The target is a bacterial DUF465 domain-containing protein.

Target sequence: MLPEYRELMTELKTEGDAHFLKLFNEHNELDTEIDNLEKDPVASVSRAGEIDEMKHKKLHLKDELKAYLEKVAAERA

Starting nanobody, numbered sequentially rather than by an antibody scheme: QVQLQESGGGLVQPGGSLRLSCAASGSTVSKLRVGWYRQPPGKQREWVATIFSMGSILYADSVKGRFAISRDNAKNTVYLQMNDLKPEDTAVYYCNAARYSFTSWGQGTQVTVSS

Predicted structure:
């Protein structure tokens, strides 16, 4: 996820940047939950609507995270 | 084991509001994925809203803009604020909590929207 920002993300994790950690942790939680539901042959069908909303939110969080990382990268340049 | 108790259901007129509570015991609610589900009369249970441990919030399309899920860690309780209620919102509402592979359901609270 966002490999072009790997070094910056490591810096922000080490610094304990609250906004970065919020977005990063929310994204990763949804990623794990989606993976778990899609592997379950019953839940992947019966909870398809929930999964779709999770994917939409995950994409939104990734876009927010990318925007934040772009801002911080520009500030540190 | 987490135990869940729903409350706050009742009879309300269309356009009215109710706040449901899901009180948790046996685990800290901030470490749980907590969802609201509902079962309308004669229909299958359907998903309503979820708050995840890390704070993401999701809603079903049918309730977006009308319902709000929230968490009060001090009271170990998750709420569902239901506004602009419609007859089709009539159902037994259940909370569900999950952590790892572990899930628990509450007993349910009846919401009836009728003129």
């Amino acid at each position: 996820m966002l490999p072009e920002y790997r070094e910056l993300m490591t810096e922000l994790k080490t610094e304990g940047d609250a906004h970065f950690l919020k977005l990063f942790n929310e994204h990763n939680e949804l990623d794990t939950e989606i993976d778990n539901l899609e592997k379950d042959p019953v839940a992947s069908v019966s909870r398809a609507g929930e999964i779709d909303e999770m994917k939409h939110k995950k994409l939104h969080l990734k876009d927010e995270l990318k925007a934040y990382l772009e801002k911080v990268a520009a500030e540190r340049a | 084991q987490v135990q869940l108790q729903e409350s706050g259901g009742g009879l309300v007129q269309p356009g009215g509001s109710l706040r449901l509570s899901c009180a948790a015991s046996g685990s800290t609610v901030s470490k749980l994925r907590v969802g609201w589900y509902r079962q309308p009369p004669g229909k299958q249970r359907e998903w309503v809203a979820t708050i995840f441990s890390m704070g993401s919030i999701l809603y079903a399309d049918s309730v977006k803009g009308r319902f709000a899920i929230s968490r009060d860690n001090a009271k170990n309780t998750v709420y569902l604020q239901m506004n602009d209620l419609k007859p089709e919102d009539t159902a037994v509402y259940y909370c569900n909590a999950a952590r790892y592979s572990f899930t628990s359901w509450g007993q349910g609270t009846q919401v009836t929207v009728s003129s």

All structures and binding outcomes described here are computed predictions, not measurements.

What happens when the starting nanobody, our first template, takes Arg33Lys + Phe52Tyr + Gly55Ala in CDR1 and CDR2? The variant ranks far worse and has no reliable placement on the target. In the template, Arg33 forms a salt bridge with target Glu33, Phe52 lies against target Glu29, Leu30, Glu33 and Met54, and Gly55 grazes target Glu26 and Glu29. A shorter basic side chain, an added hydroxyl or a less flexible loop could each disturb that fit.

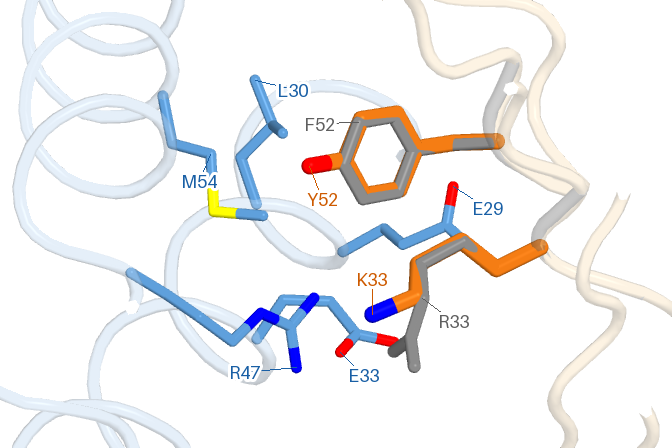
Phe52Tyr + Arg33Lys overlaid on the template's pose, with old side chains in gray, new ones in orange, and target Glu29, Leu30, Glu33, Arg47 and Met54 in blue. The close-ups each come from a single predicted structure, whose polar contacts are dashed; only those that persist from model to model count as bonds in the text.

How do two smaller CDR2 side chains, Phe52Leu + Met54Ser, fare? They rank far worse, and no dependable complex is predicted. The edits remove the aromatic ring beside target Leu30 and the methionine that rests along target Asn25, Glu26 and Glu29. Lost packing is a plausible cause, but this pair cannot show which edit matters.

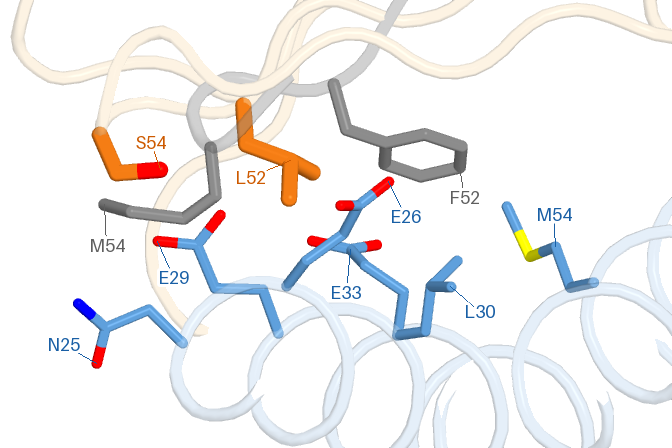
Phe52Leu + Met54Ser beside target Asn25, Glu26, Glu29, Leu30, Glu33 and Met54.

What does Met54Ser do alone? It also ranks far worse, leaving the binder's position uncertain. Serine could in principle keep the backbone hydrogen bond to target Glu29, but it is too short to cover the helix as methionine does. This template seems to depend on that coverage.

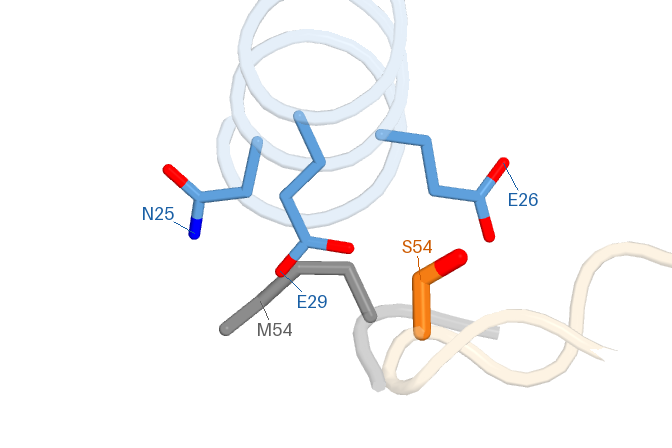
Met54Ser with target Asn25, Glu26 and Glu29.

Where does Ser56Asn, further along CDR2, leave the design? Far worse in rank, with no trustworthy pose. The template's Ser56 hydrogen-bonds to target Glu26 and sits against target Leu30 and Lys57. A larger polar amide may lose that bond while suiting the nearby hydrocarbon poorly.

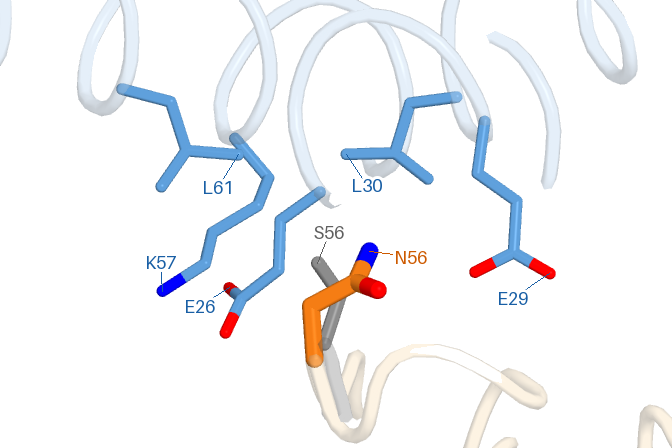
Ser56Asn overlaid on the template's pose, near target Glu26, Leu30, Lys57 and Leu61.

What about Ser56Ile + Thr103Asp, which edits both CDR2 and CDR3? This variant ranks better and becomes the template. Ile56 gives up the hydrogen bond but lays a nonpolar side chain against target Glu26, Leu30 and Lys57. Where Thr103 had no consistent partner, Asp103 forms a salt bridge with target Arg47. Elsewhere, target Glu50 gains a salt bridge from binder Arg33 and a hydrogen bond from binder Thr50, while binder Met54 loses its packing against target Glu26. Either edit, or both, could account for the gain.

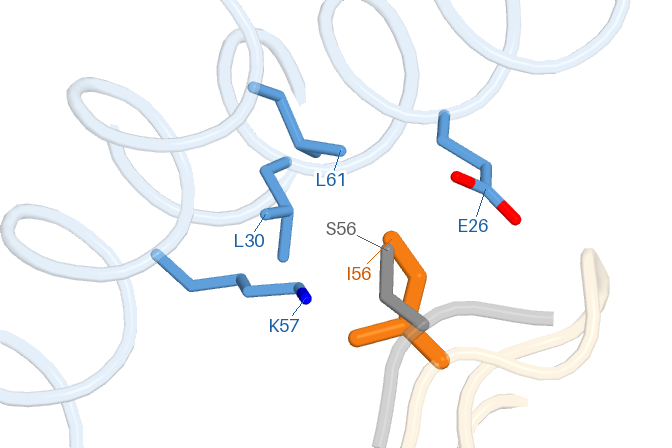
Ser56Ile among target Glu26, Leu30, Lys57 and Leu61.

How does the new template respond to Thr50Ser + Leu58Tyr, at the two ends of CDR2? The result ranks far worse and cannot be placed with confidence. Binder Thr50 had hydrogen-bonded to target Glu50, and Leu58 had nestled against target Glu53, Met54 and Lys57. Serine keeps a hydroxyl, so crowding by the tyrosine is a tempting explanation, though neither edit is tested alone.

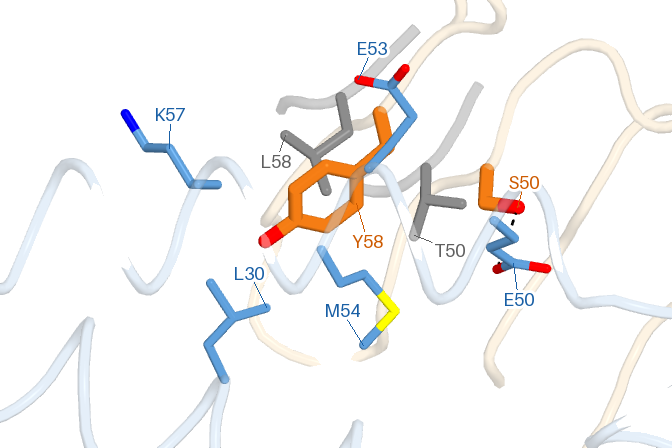
Leu58Tyr + Thr50Ser with target Leu30, Glu50, Glu53, Met54 and Lys57.

What if CDR3 takes Asp103Tyr? The design ranks worse, and its pose is unresolved. A neutral aromatic ring cannot reproduce the aspartate's salt bridge with target Arg47, which suggests that the negative charge is useful here.

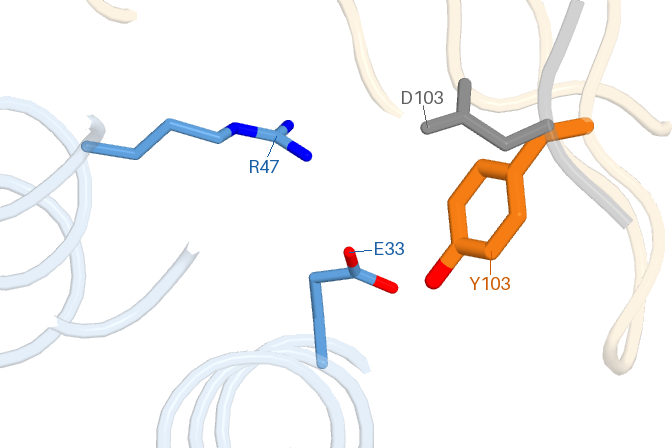
Asp103Tyr near target Glu33 and Arg47.

Does Thr50Ala change the ranking? Hardly: it ranks about the same, and the template keeps threonine. Alanine loses the hydrogen bond to target Glu50 and only brushes that residue. Packing also lapses between binder Arg33 and target Glu33, and between binder Tyr37 and target Glu50. The hydroxyl appears dispensable, which adds to the suspicion that Leu58Tyr harmed the earlier pair.

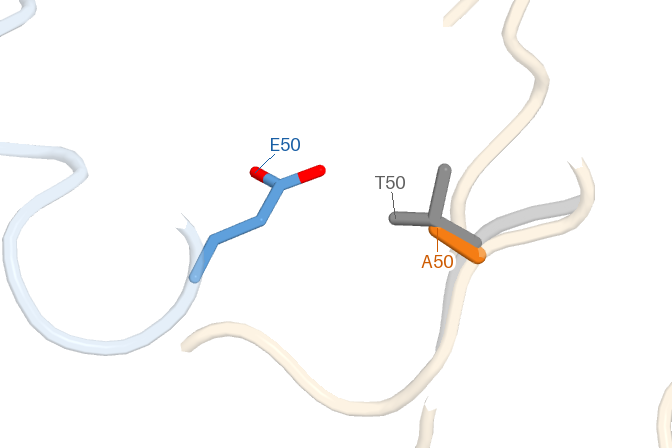
Thr50Ala next to target Glu50.

What comes of exchanging one isomer for another with Ile56Leu? A worse rank, so isoleucine stays. Leucine meets the same target residues, Glu26, Leu30 and Lys57, but neighboring binder Leu58 no longer rests against target Glu53. Since both side chains are nonpolar and equal in size, the difference probably lies in where they branch and how that shapes local packing.

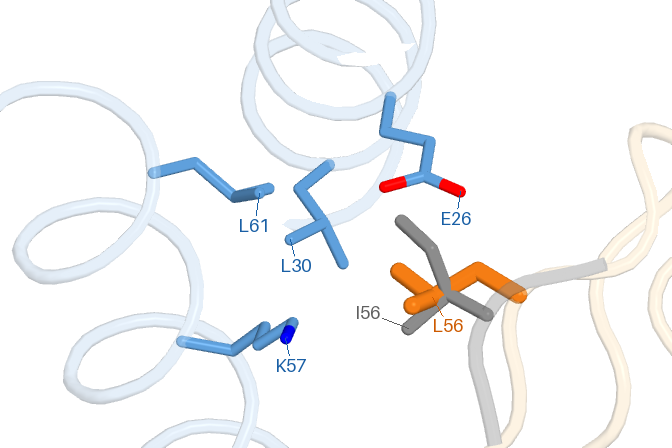
Ile56Leu with target Glu26, Leu30, Lys57 and Leu61.

How does Phe52Leu do as a single edit? It ranks better and is carried forward. Leucine keeps the contacts with target Glu29 and Leu30 but drops those with target Glu33 and Met54. Binder Met54 regains its packing against target Glu26, while target Glu50 loses its salt bridge with binder Arg33 and its packing with binder Tyr37. The loop may settle differently around a smaller residue, but the contacts do not clearly explain the improvement.

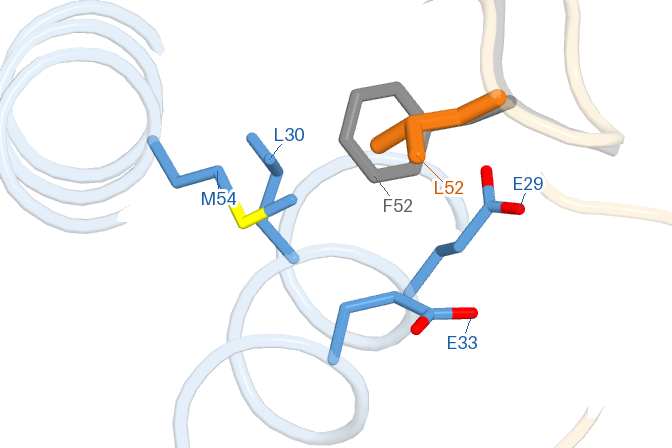
Phe52Leu facing target Glu29, Leu30, Glu33 and Met54.

What follows from Leu52Phe + Met54Ser + Asp103Glu? The combination ranks worse. Phe52 recovers the contacts with target Glu33 and Met54, and Ser54 trades methionine's packing for a second hydrogen bond to target Glu29. Glu103 still pairs with target Arg47, but binder Asn96 loses its hydrogen bond to that arginine, and binder Arg33 comes away from target Leu37. These losses may outweigh the gains, though no one edit can be blamed.

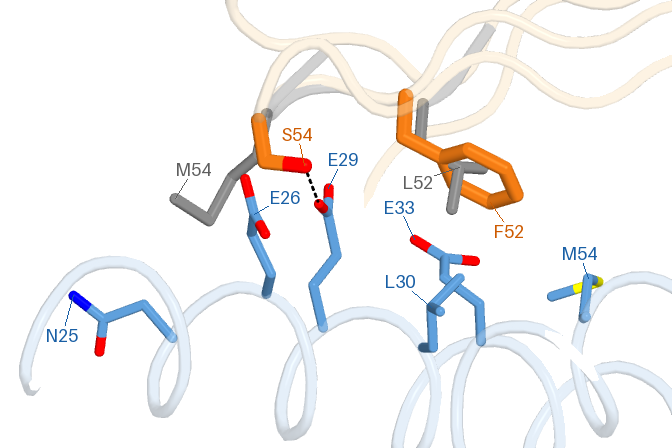
Leu52Phe + Met54Ser beside target Asn25, Glu26, Glu29, Leu30, Glu33 and Met54.

And what of Ser53Arg + Met54Ser + Tyr100Gly, in CDR2 and CDR3? It ranks better, and all three edits enter the template. Arg53 retains the backbone hydrogen bond to target Glu29 and adds salt bridges to target Glu29 and Glu33. Ser54 gives up methionine's packing but bonds to target Glu29 through both backbone and side chain. Binder position 100 only skims target Asn36, before and after. Since Met54Ser alone hurt the starting design, the arginine's match to this acidic patch may be compensating, although its effect is not isolated.

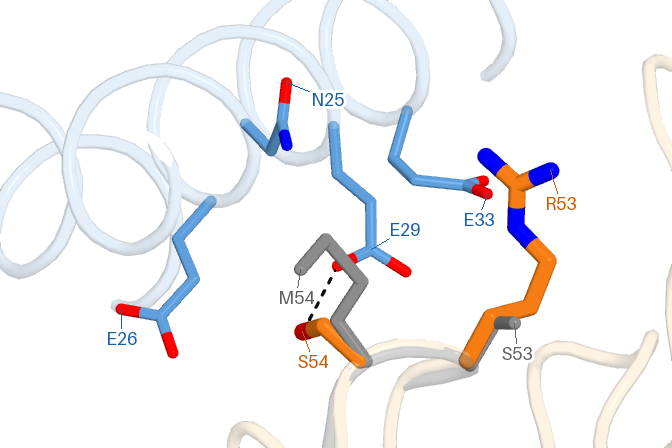
Met54Ser + Ser53Arg with target Asn25, Glu26, Glu29 and Glu33.

Where does Leu52Phe + Ile56Ser + Gly100Phe land? It ranks far worse, without a credible binding pose. Two edits restore starting residues, replacing the aliphatic side chains that both touch target Leu30, and the third puts a bulky ring where glycine had little contact with target Asn36. Losing the packing of Ile56 is one plausible cost among these changes.

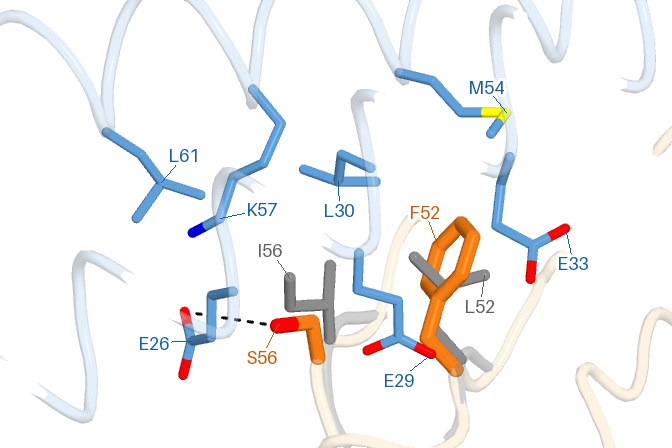
Leu52Phe + Ile56Ser near target Glu26, Glu29, Leu30, Glu33, Met54 and Lys57.

What is the effect of Arg33Leu + Leu52Ile + Asp103Asn, one edit in each CDR? The rank is far worse. Leu33 still touches target Glu33 but loses the salt bridge and the contact with target Leu37. Asn103 scarcely reaches target Arg47, although binder Tyr37 gains a hydrogen bond to it. Ile52 keeps leucine's partners, so the two missing charge pairs are the likelier cause.

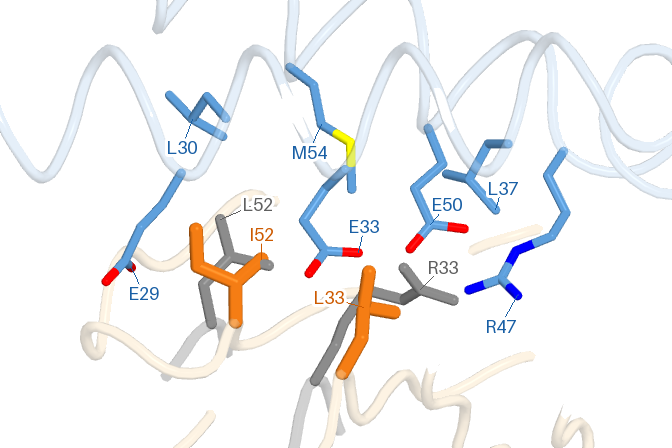
Arg33Leu + Leu52Ile with target Glu29, Leu30, Glu33, Leu37 and Arg47.

How does Arg33Gly + Ser54Asp compare with the template? It ranks far worse, and the prediction settles on no clear arrangement. Glycine removes the side chain that paired with target Glu33, while aspartate puts a negative charge where serine bonded to target Glu29. Both edits make the binder more negative, which probably suits this acidic surface poorly.

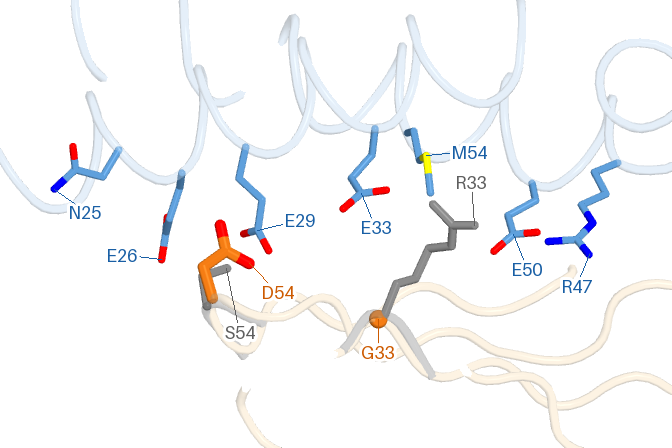
Arg33Gly + Ser54Asp overlaid on the template's pose, near target Glu26, Glu29, Glu33, Arg47 and Glu50.

What does Arg33Tyr do by itself? This variant ranks far worse too. Tyrosine lies against target Glu33, Glu50 and Met54 and hydrogen-bonds to that Glu50, but the salt bridge to target Glu33 and the contact with target Leu37 are gone. Arginine's charge and reach seem to be worth more than the new contacts, even though it sits near the like-charged target Arg47.

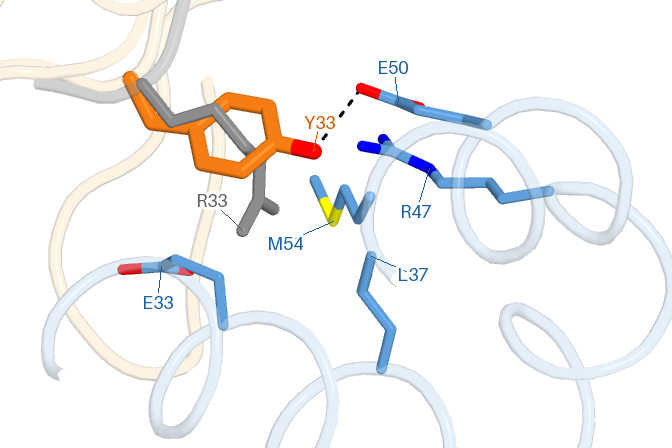
Arg33Tyr among target Glu33, Leu37, Arg47, Glu50 and Met54.

What happens with Lys31Asp + Leu52Phe, in CDR1 and CDR2? The ranking is essentially unchanged, and neither edit is kept. Binder position 31 makes no lasting contact with either charge. Phe52 again reaches target Glu33 and Met54, and binder Tyr37 gains contacts with target Arg47 and Glu50, but binder Arg53 loses its salt bridge to target Glu33. The gains and the loss may cancel, so leucine's advantage could depend on its neighbors.

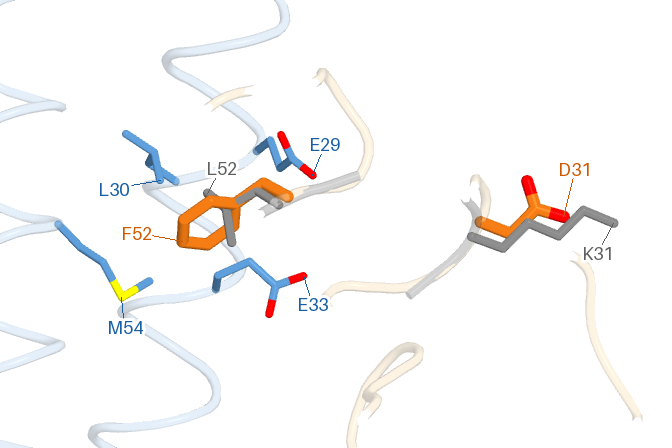
Leu52Phe + Lys31Asp, shown with target Glu29, Leu30, Glu33 and Met54.

How does Arg33Asn + Ser54Arg + Leu58Asn turn out? It ranks far worse, with no reliable geometry to inspect. Asn33 cannot form the salt bridge to target Glu33, Arg54 is much larger than the serine that bonded to target Glu29, and Asn58 puts a polar group where leucine met target Glu53, Met54 and Lys57. Any of these could hurt, and preserving the binder's net charge is evidently not enough.

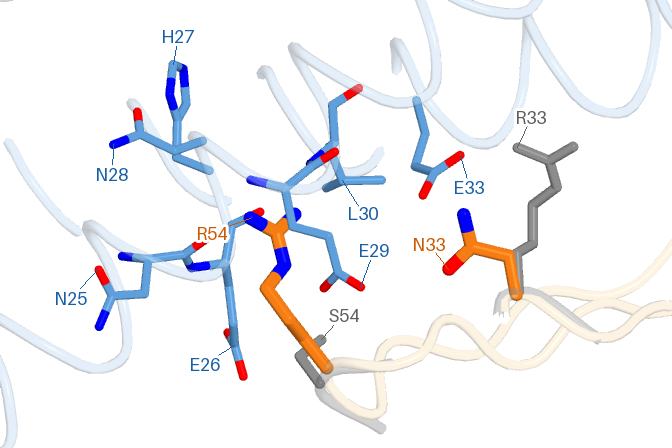
Arg33Asn + Ser54Arg overlaid on the template's pose, beside target Asn25, Glu26, Glu29, Leu30 and Glu33.

The best design overall carries Phe52Leu + Ser53Arg + Met54Ser + Ser56Ile + Tyr100Gly + Thr103Asp. It ranks far better than the starting nanobody, and its interface is predicted with moderate confidence.

Final sequence: QVQLQESGGGLVQPGGSLRLSCAASGSTVSKLRVGWYRQPPGKQREWVATILRSGIILYADSVKGRFAISRDNAKNTVYLQMNDLKPEDTAVYYCNAARGSFDSWGQGTQVTVSS

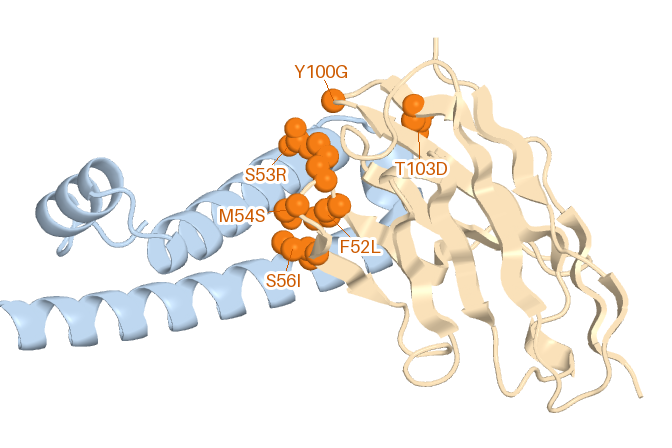
The whole final complex, with the target in pale blue, the binder in pale orange and the side chains that differ from the start as orange spheres.

The predictions favor a binder that meets this helical, mostly acidic surface with well-placed opposite charges. Arginine at binder position 33 pairs with target Glu33, arginine at 53 spans target Glu29 and Glu33, and aspartate at 103 pairs with target Arg47, supported by binder Asn96. The framework residues Tyr37, Trp47 and Lys64 cover the region around target Glu50 and Glu53, though no edit tests them.

Alongside those charges, the predictions favor nonpolar CDR2 side chains over target Leu30, Met54 and the stem of Lys57: leucine at 52, where phenylalanine is sometimes comparable, isoleucine rather than leucine at 56, and probably leucine at 58. Serine at binder position 54 works in the company of Arg53 and Gly100, while designs without them rank better with methionine. Binder positions 31 and 50 appear more tolerant. The changes to avoid are replacing Arg33, removing the negative charge at 103 and, on less direct evidence, putting polar residues at 56 or 58, a bulky ring at 58 or an acid beside target Glu29.